# Fitting a minibinder to an archaeal RelE/ParE toxin

A phenylalanine sits on a strand of the target, beside hydrophobic side chains from neighbouring helices. The target is an archaeal RelE/ParE family toxin from a type II toxin-antitoxin system, and a 75-residue minibinder meets this site with its first and third helices.

Target sequence: MVIVEFDSIFEKKITRIKDSSLKDKLKKQIKKIVDNPKIGKPMKHERKNTREIYIRPFRLSYAFIELEDVLVFLDFYHKDKQ

Starting binder: QADELATQLRIALLMAILSGASIEEIKEFLRSAIKILEKEVRESKEYNEYIKRVIRRFKKLLKYLDEEEEEKKKQ

The predicted pose of the binder on its target:
Amino acid sequence: MVIVEFDSIFEKKITRIKDSSLKDKLKKQIKKIVDNPKIGKPMKHERKNTREIYIRPFRLSYAFIELEDVLVFLDFYHKDKQ
Amino acid sequence: QADELATQLRIALLMAILSGASIEEIKEFLRSAIKILEKEVRESKEYNEYIKRVIRRFKKLLKYLDEEEEEKKKQ
Repeated sequence: MVIVEFDSIFEKKITRIKDSSLKDKLKKQIKKIVDNPKIGKPMKHERKNTREIYIRPFRLSYAFIELEDVLVFLDFYHKDKQ
Repeated sequence: QADELATQLRIALLMAILSGASIEEIKEFLRSAIKILEKEVRESKEYNEYIKRVIRRFKKLLKYLDEEEEEKKKQ
């Protein structure tokens, strides 16, 4: 079982989401990531082990440190704001 | 294992937030989860920095939500 960490930026952002459809999509994607941490697109020039999943128009950023079996949810952001 | 319990509780918190749980429901979950994890730390008799860190993070979020509630009472 993976160990799960949350960046404080990620935690604060999800508490502010008002759109129920967006919450539902995010919930489904998080379940998929926990079940299979490698489903997100690897980020080539980013922090080591960082992956993203696109939830239009937002991106869910996370890291999977495979050697330690650690999953870190990093950020949830609009693609135009980087 | 104790690490699995802490991870399960973190995921459950996230799912509750994303399922539209009220602030009071989230606070109640946090209080219960803290009690569960503090009991596990006492009974396991082993050092576990991850569980202790999770307890600290839950307590921080609970305090943050209490502060939001106090600000609303001033309106």

That phenylalanine is the target's F6. Each step changes the binder and is judged against the running best. Structures and outcomes alike are computed, with no experiment behind them.

## 1. Q8N/R10L/Y64F

Binder Q8 touches target M1, Y64 has no steady partner, and R10 meets target F6, hydrogen-bonds to V4's backbone and pairs with E5. What follows from Q8N/R10L/Y64F?

Computed binding goes up, and all three changes are kept. N8 loses contact, L10 lies against target V4, E5 and F6, and F64 reaches target K12 and R16. Added packing may outweigh the lost salt bridge, though no single change can take the credit.

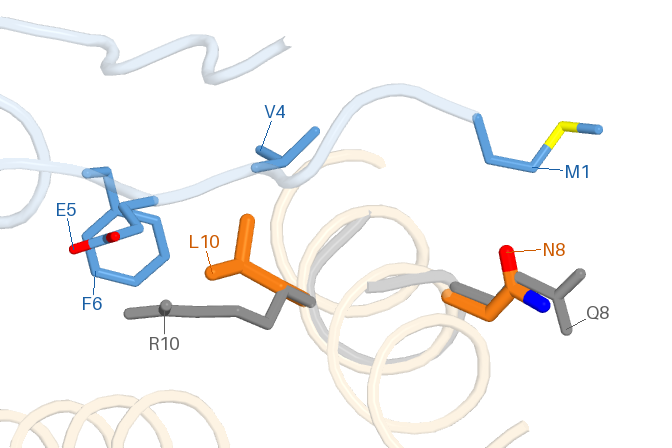
R10L and Q8N near target M1, V4, E5 and F6, with old side chains gray, new ones orange and target residues blue. Throughout, dashed lines are the polar contacts of just the one model drawn; a bond that most other predictions lack is treated as absent in the text.

## 2. T7W/M15Y/K60R

Binder T7 hydrogen-bonds to target V4's backbone, M15 covers target K27, I30 and K31, and K60 grazes target E11. How does T7W/M15Y/K60R fare?

It brings a large predicted loss. W7 bonds to target V2's backbone instead, Y15 misses target I30, and R60 only brushes target S8. Bulky rings may unseat the first helix.

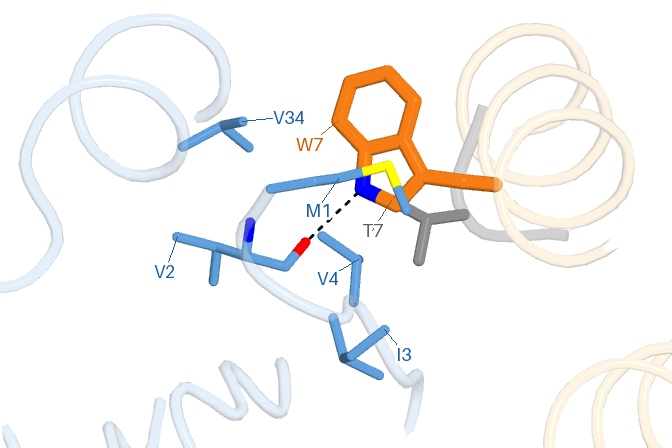
T7W beside target M1, V2, I3, V4 and V34.

## 3. L13I/L18Y

What does L13I/L18Y do, given that binder L13 touches target F6 and L18 rests among target K23, L26 and K27?

It scores far below the running best. The binder cannot be placed reliably, so its contacts offer no explanation. Either new shape might fit poorly.

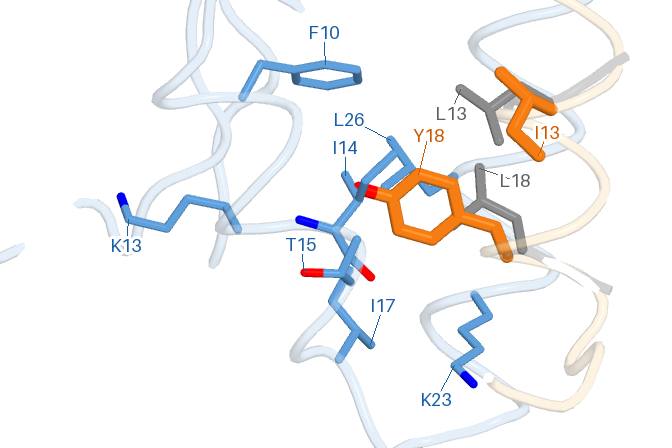
L18Y and L13I overlaid on the earlier pose, near target F10, I14, K23 and L26.

## 4. Y50N/L61F/E68M

Binder Y50 lines target I3, V4 and E5 and bonds to V4's backbone, L61 touches target E11, and E68 pairs with target R16. Where does Y50N/L61F/E68M lead?

Computed binding goes down. N50 merely skims target E5, F61 stays on target E11, and M68 lies against target T15 and R16. Losing the tyrosine's hold, the salt bridge or both probably matters.

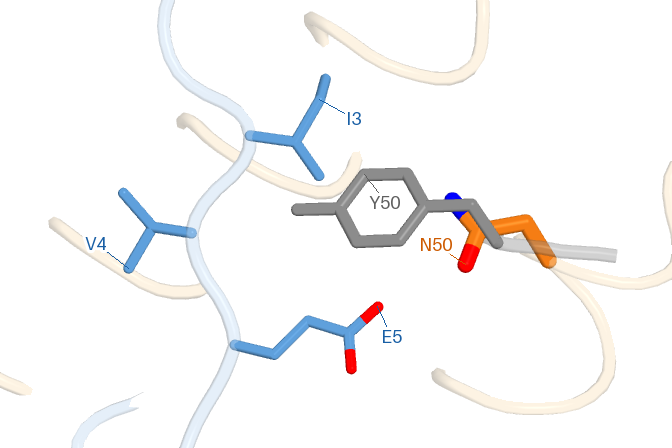
Y50N beside target I3, V4 and E5.

## 5. L61Y

Binder L61, on the third helix, leans on target E11. What about L61Y alone?

This is a predicted gain and becomes the running best. Y61 keeps that contact and hydrogen-bonds to target T15, which binder F64 now touches too. A ring tipped with a hydroxyl seems to suit this polar patch.

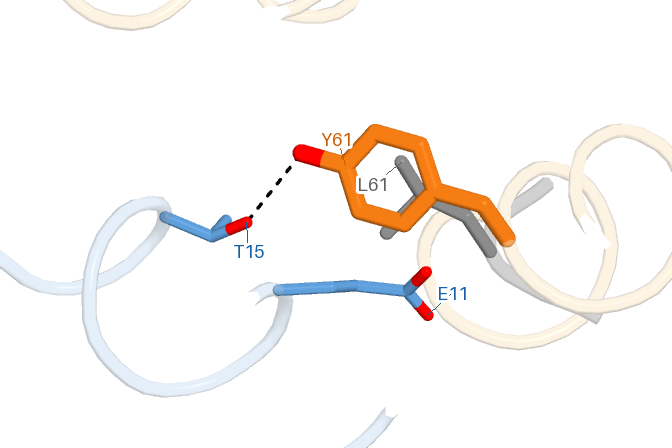
L61Y with target E11 and T15.

## 6. D3N

Binder D3 rests against target I3. Does removing its charge with D3N matter?

Computed binding is about level, and the change is not kept. N3 only grazes the isoleucine, suggesting that this contact contributes little.

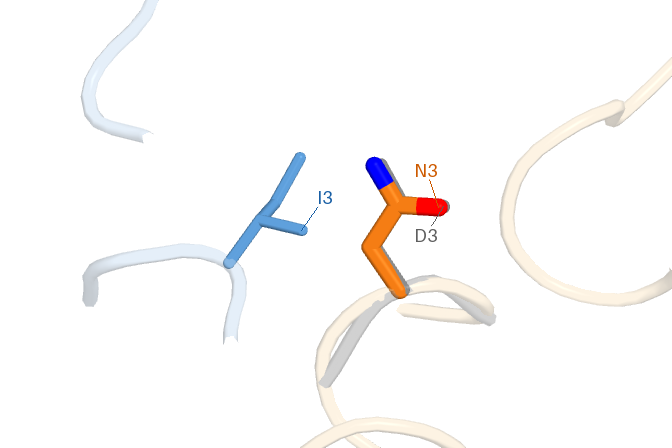
D3N next to target I3.

## 7. D3N/I17V

Binder D3 touches target I3, and I17 touches target I14. What happens with D3N/I17V?

The pair is expected to hurt. N3 makes faint contact, V17 has no steady partner, and binder L13 and L14 lose target F6 and F73, respectively. Since D3N alone is neutral, the shorter valine seems responsible, at least in this combination.

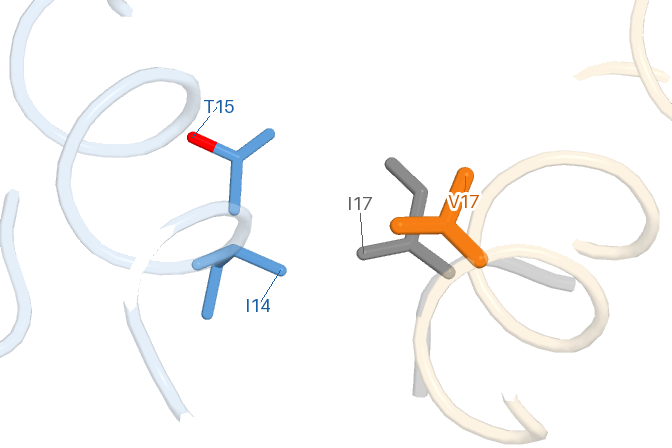
I17V near target I14 and T15.

## 8. I17L

Suppose binder I17, still against target I14, keeps its size but moves its branch. How does I17L compare?

Computed binding drops sharply. L17 switches to target T15, while binder T7 loses its hydrogen bond to target V4, and L10 and I11 leave that residue. The new shape may shift the whole helix.

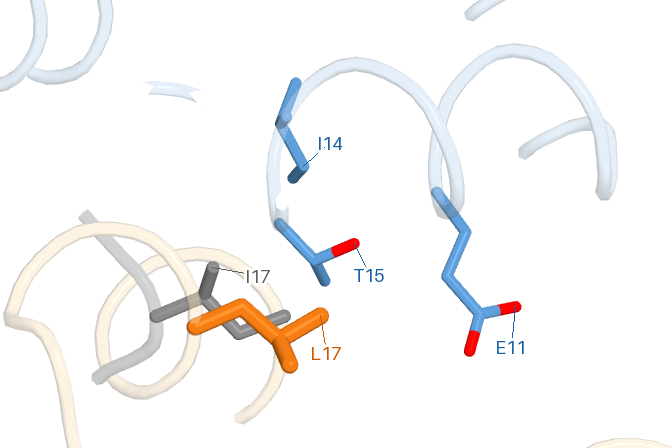
I17L with target E11, I14 and T15.

## 9. E40A

Binder E40, on the second helix, makes no lasting contact with the target. What does E40A do?

It scores about the same as the running best and is left behind. A40 has no partner either, which probably explains the indifference.

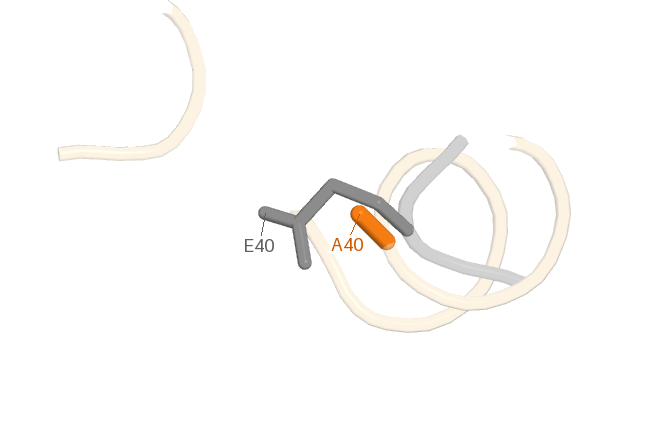
E40A, with no target residue near enough to draw.

## 10. A2I/T7S

Binder A2 has no steady partner, while T7 touches target M1 and V4 and bonds to V4's backbone. Which way does A2I/T7S go?

It is predicted to diminish binding. I2 finds no partner, and S7 bonds to the backbone of target V2 and V4 but loses threonine's packing. Either change, or their combination, could be the cause.

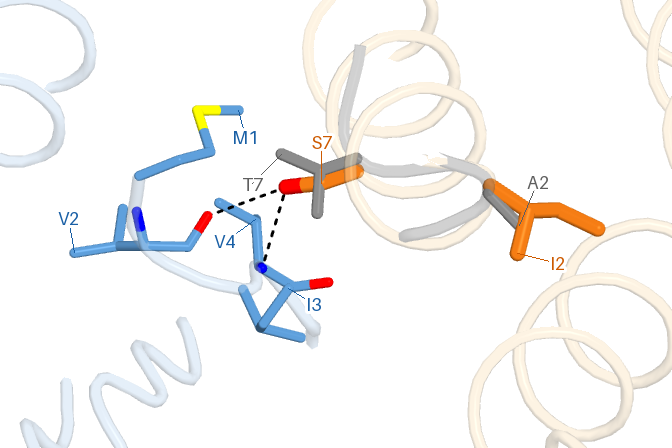
T7S and A2I near target M1, V2, I3 and V4.

## 11. I17V/F29K

Binder I17 meets target I14, while F29, on the second helix, has no regular target contact. What would you expect of I17V/F29K?

The pair is predicted to boost binding and is carried forward. V17 holds target I14, K29 has no partner, and binder F58 and Y61 now reach target F6. Given step 7, valine's effect seems to depend on context. F29K may alter how the helices settle, though the contacts do not show how.

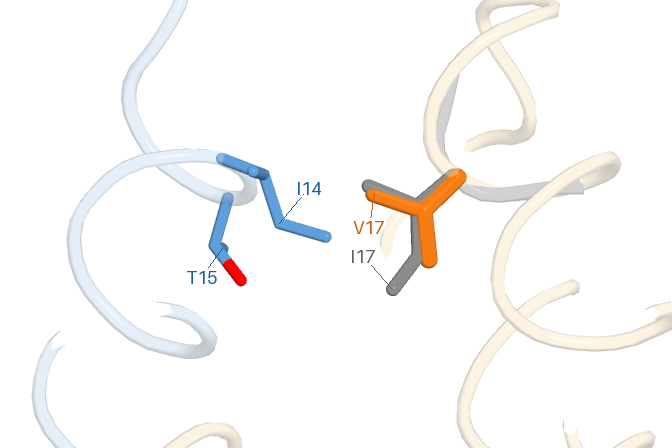
I17V beside target I14 and T15.

## 12. R57L

Binder R57 lies along target F6 and S8 and forms a salt bridge with target E11. What comes of R57L?

The predicted loss is large. L57 keeps only target F6, from which binder F58 and Y61 withdraw. Arginine's reach and charge probably anchor the third helix.

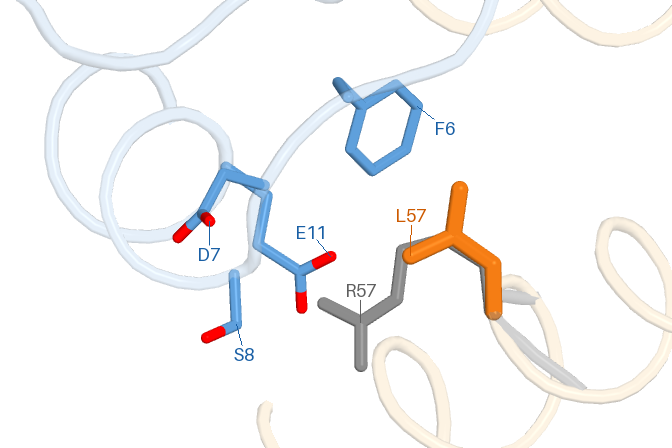
R57L with target F6, D7, S8 and E11.

## 13. T7S/L14V

Binder T7 holds target V4, and L14 nestles among target F6, F10 and F73. How does trimming both with T7S/L14V turn out?

It scores below the running best. S7 keeps the backbone hydrogen bond, while V14 touches target F6 and I14 but loses F10 and F73. Valine may be too short for this aromatic cluster.

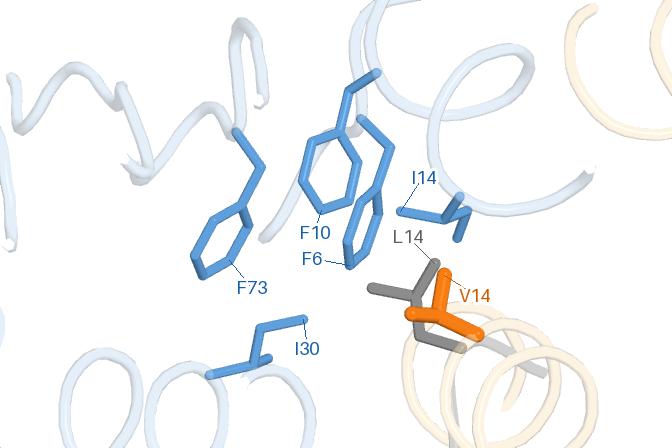
L14V among target F6, F10, I14, I30 and F73.

## 14. L14V/K45T/E49A

Binder L14 sits in that same cluster, while loop residue K45 and third-helix E49 lack steady partners. What of L14V/K45T/E49A?

Computed binding falls. T45 and A49 gain no contacts, and V14 again gives up target F10 and F73, which points toward the shared change.

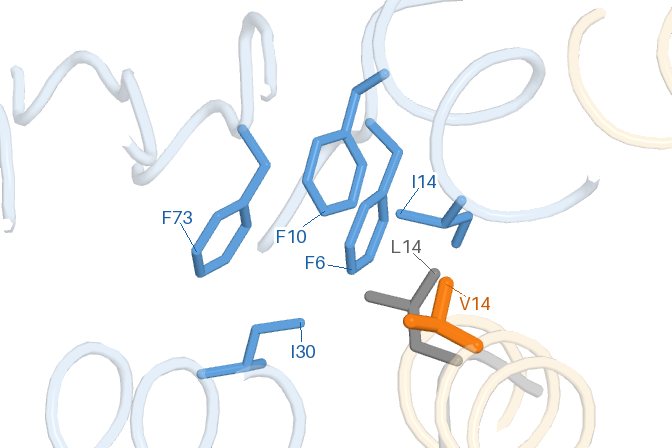
L14V facing target F6, F10, I14, I30 and F73.

## 15. T7S

Binder T7 both touches target V4 and bonds to its backbone. What does T7S do by itself?

Predicted binding hardly moves, and threonine stays. S7 bonds to the backbone of target V2 and V4, so a small hydroxyl side chain seems sufficient. That casts suspicion on L14V in step 13 and, less firmly because the background differs, on A2I in step 10.

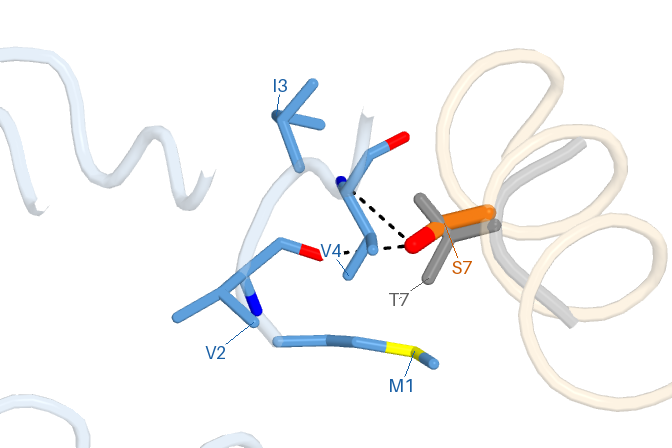
T7S alongside target M1, V2, I3 and V4.

## 16. L14V/Y50A

Binder L14 contacts the target's aromatic cluster, and Y50 lines its strand from I3 to E5. What is the effect of L14V/Y50A?

It is expected to hurt badly. V14 again misses target F10 and F73, and A50 loses the strand. The loss exceeds those of the other L14V combinations, suggesting that the tyrosine matters in its own right.

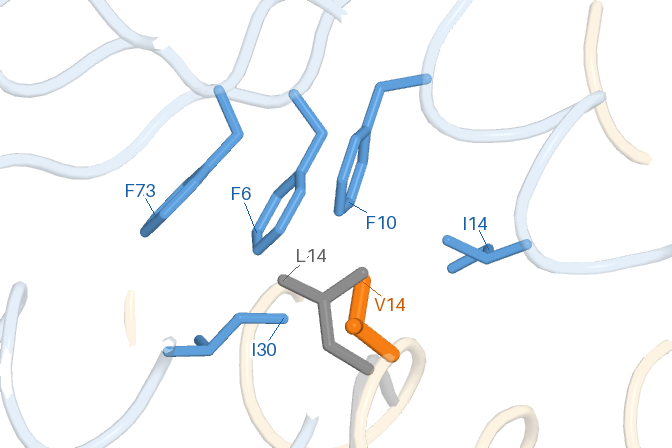
L14V with target F6, F10, I14, I30 and F73.

## 17. L14V/A33V

Binder L14 touches target F6, F10 and F73, while second-helix A33 has no stable target contact. Where does L14V/A33V land?

It is a predicted loss. V33 finds no partner, and V14 settles on target F6 and I14. Although L14V is never tested alone, every combination containing it loses, so leucine's reach probably matters.

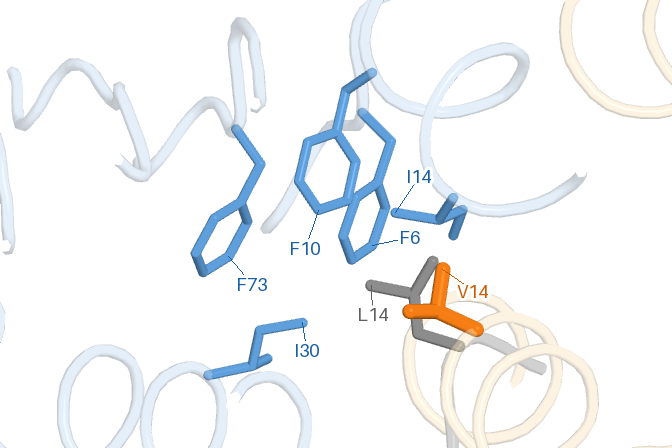
L14V near target F6, F10, I14, I30 and F73.

## What this target wants

The overall best comes from step 11 and carries Q8N/R10L/I17V/F29K/L61Y/Y64F. Its computed binding is far above the start's, and its interface is confidently modelled.

Final binder: QADELATNLLIALLMAVLSGASIEEIKEKLRSAIKILEKEVRESKEYNEYIKRVIRRFKKYLKFLDEEEEEKKKQ

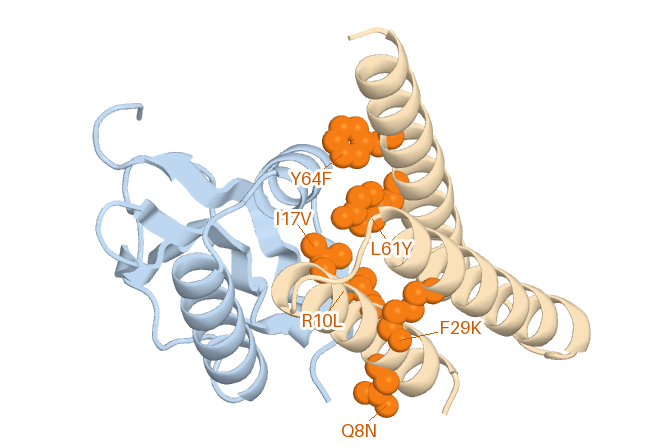
The final complex, with the target pale blue, the binder pale orange and side chains that differ from the start as orange spheres.

The predictions favor a hydrophobic cover over target F6, built from binder L10, L13, L14, F58 and Y61, with L14 also reaching target F10 and F73. Along the target's strand, they favor a small hydroxyl residue at binder position 7 and tyrosine at 50, both bonding to backbone. At the polar edge, they favor binder R57 pairing with target E11 and binder Y61 bonding to target T15. Binder position 17 suits isoleucine or, depending on context, valine.

They argue against leucine at binder position 17 or 57 and, from combined changes only, against shortening L14 or Y50 and crowding the first helix with large aromatic rings.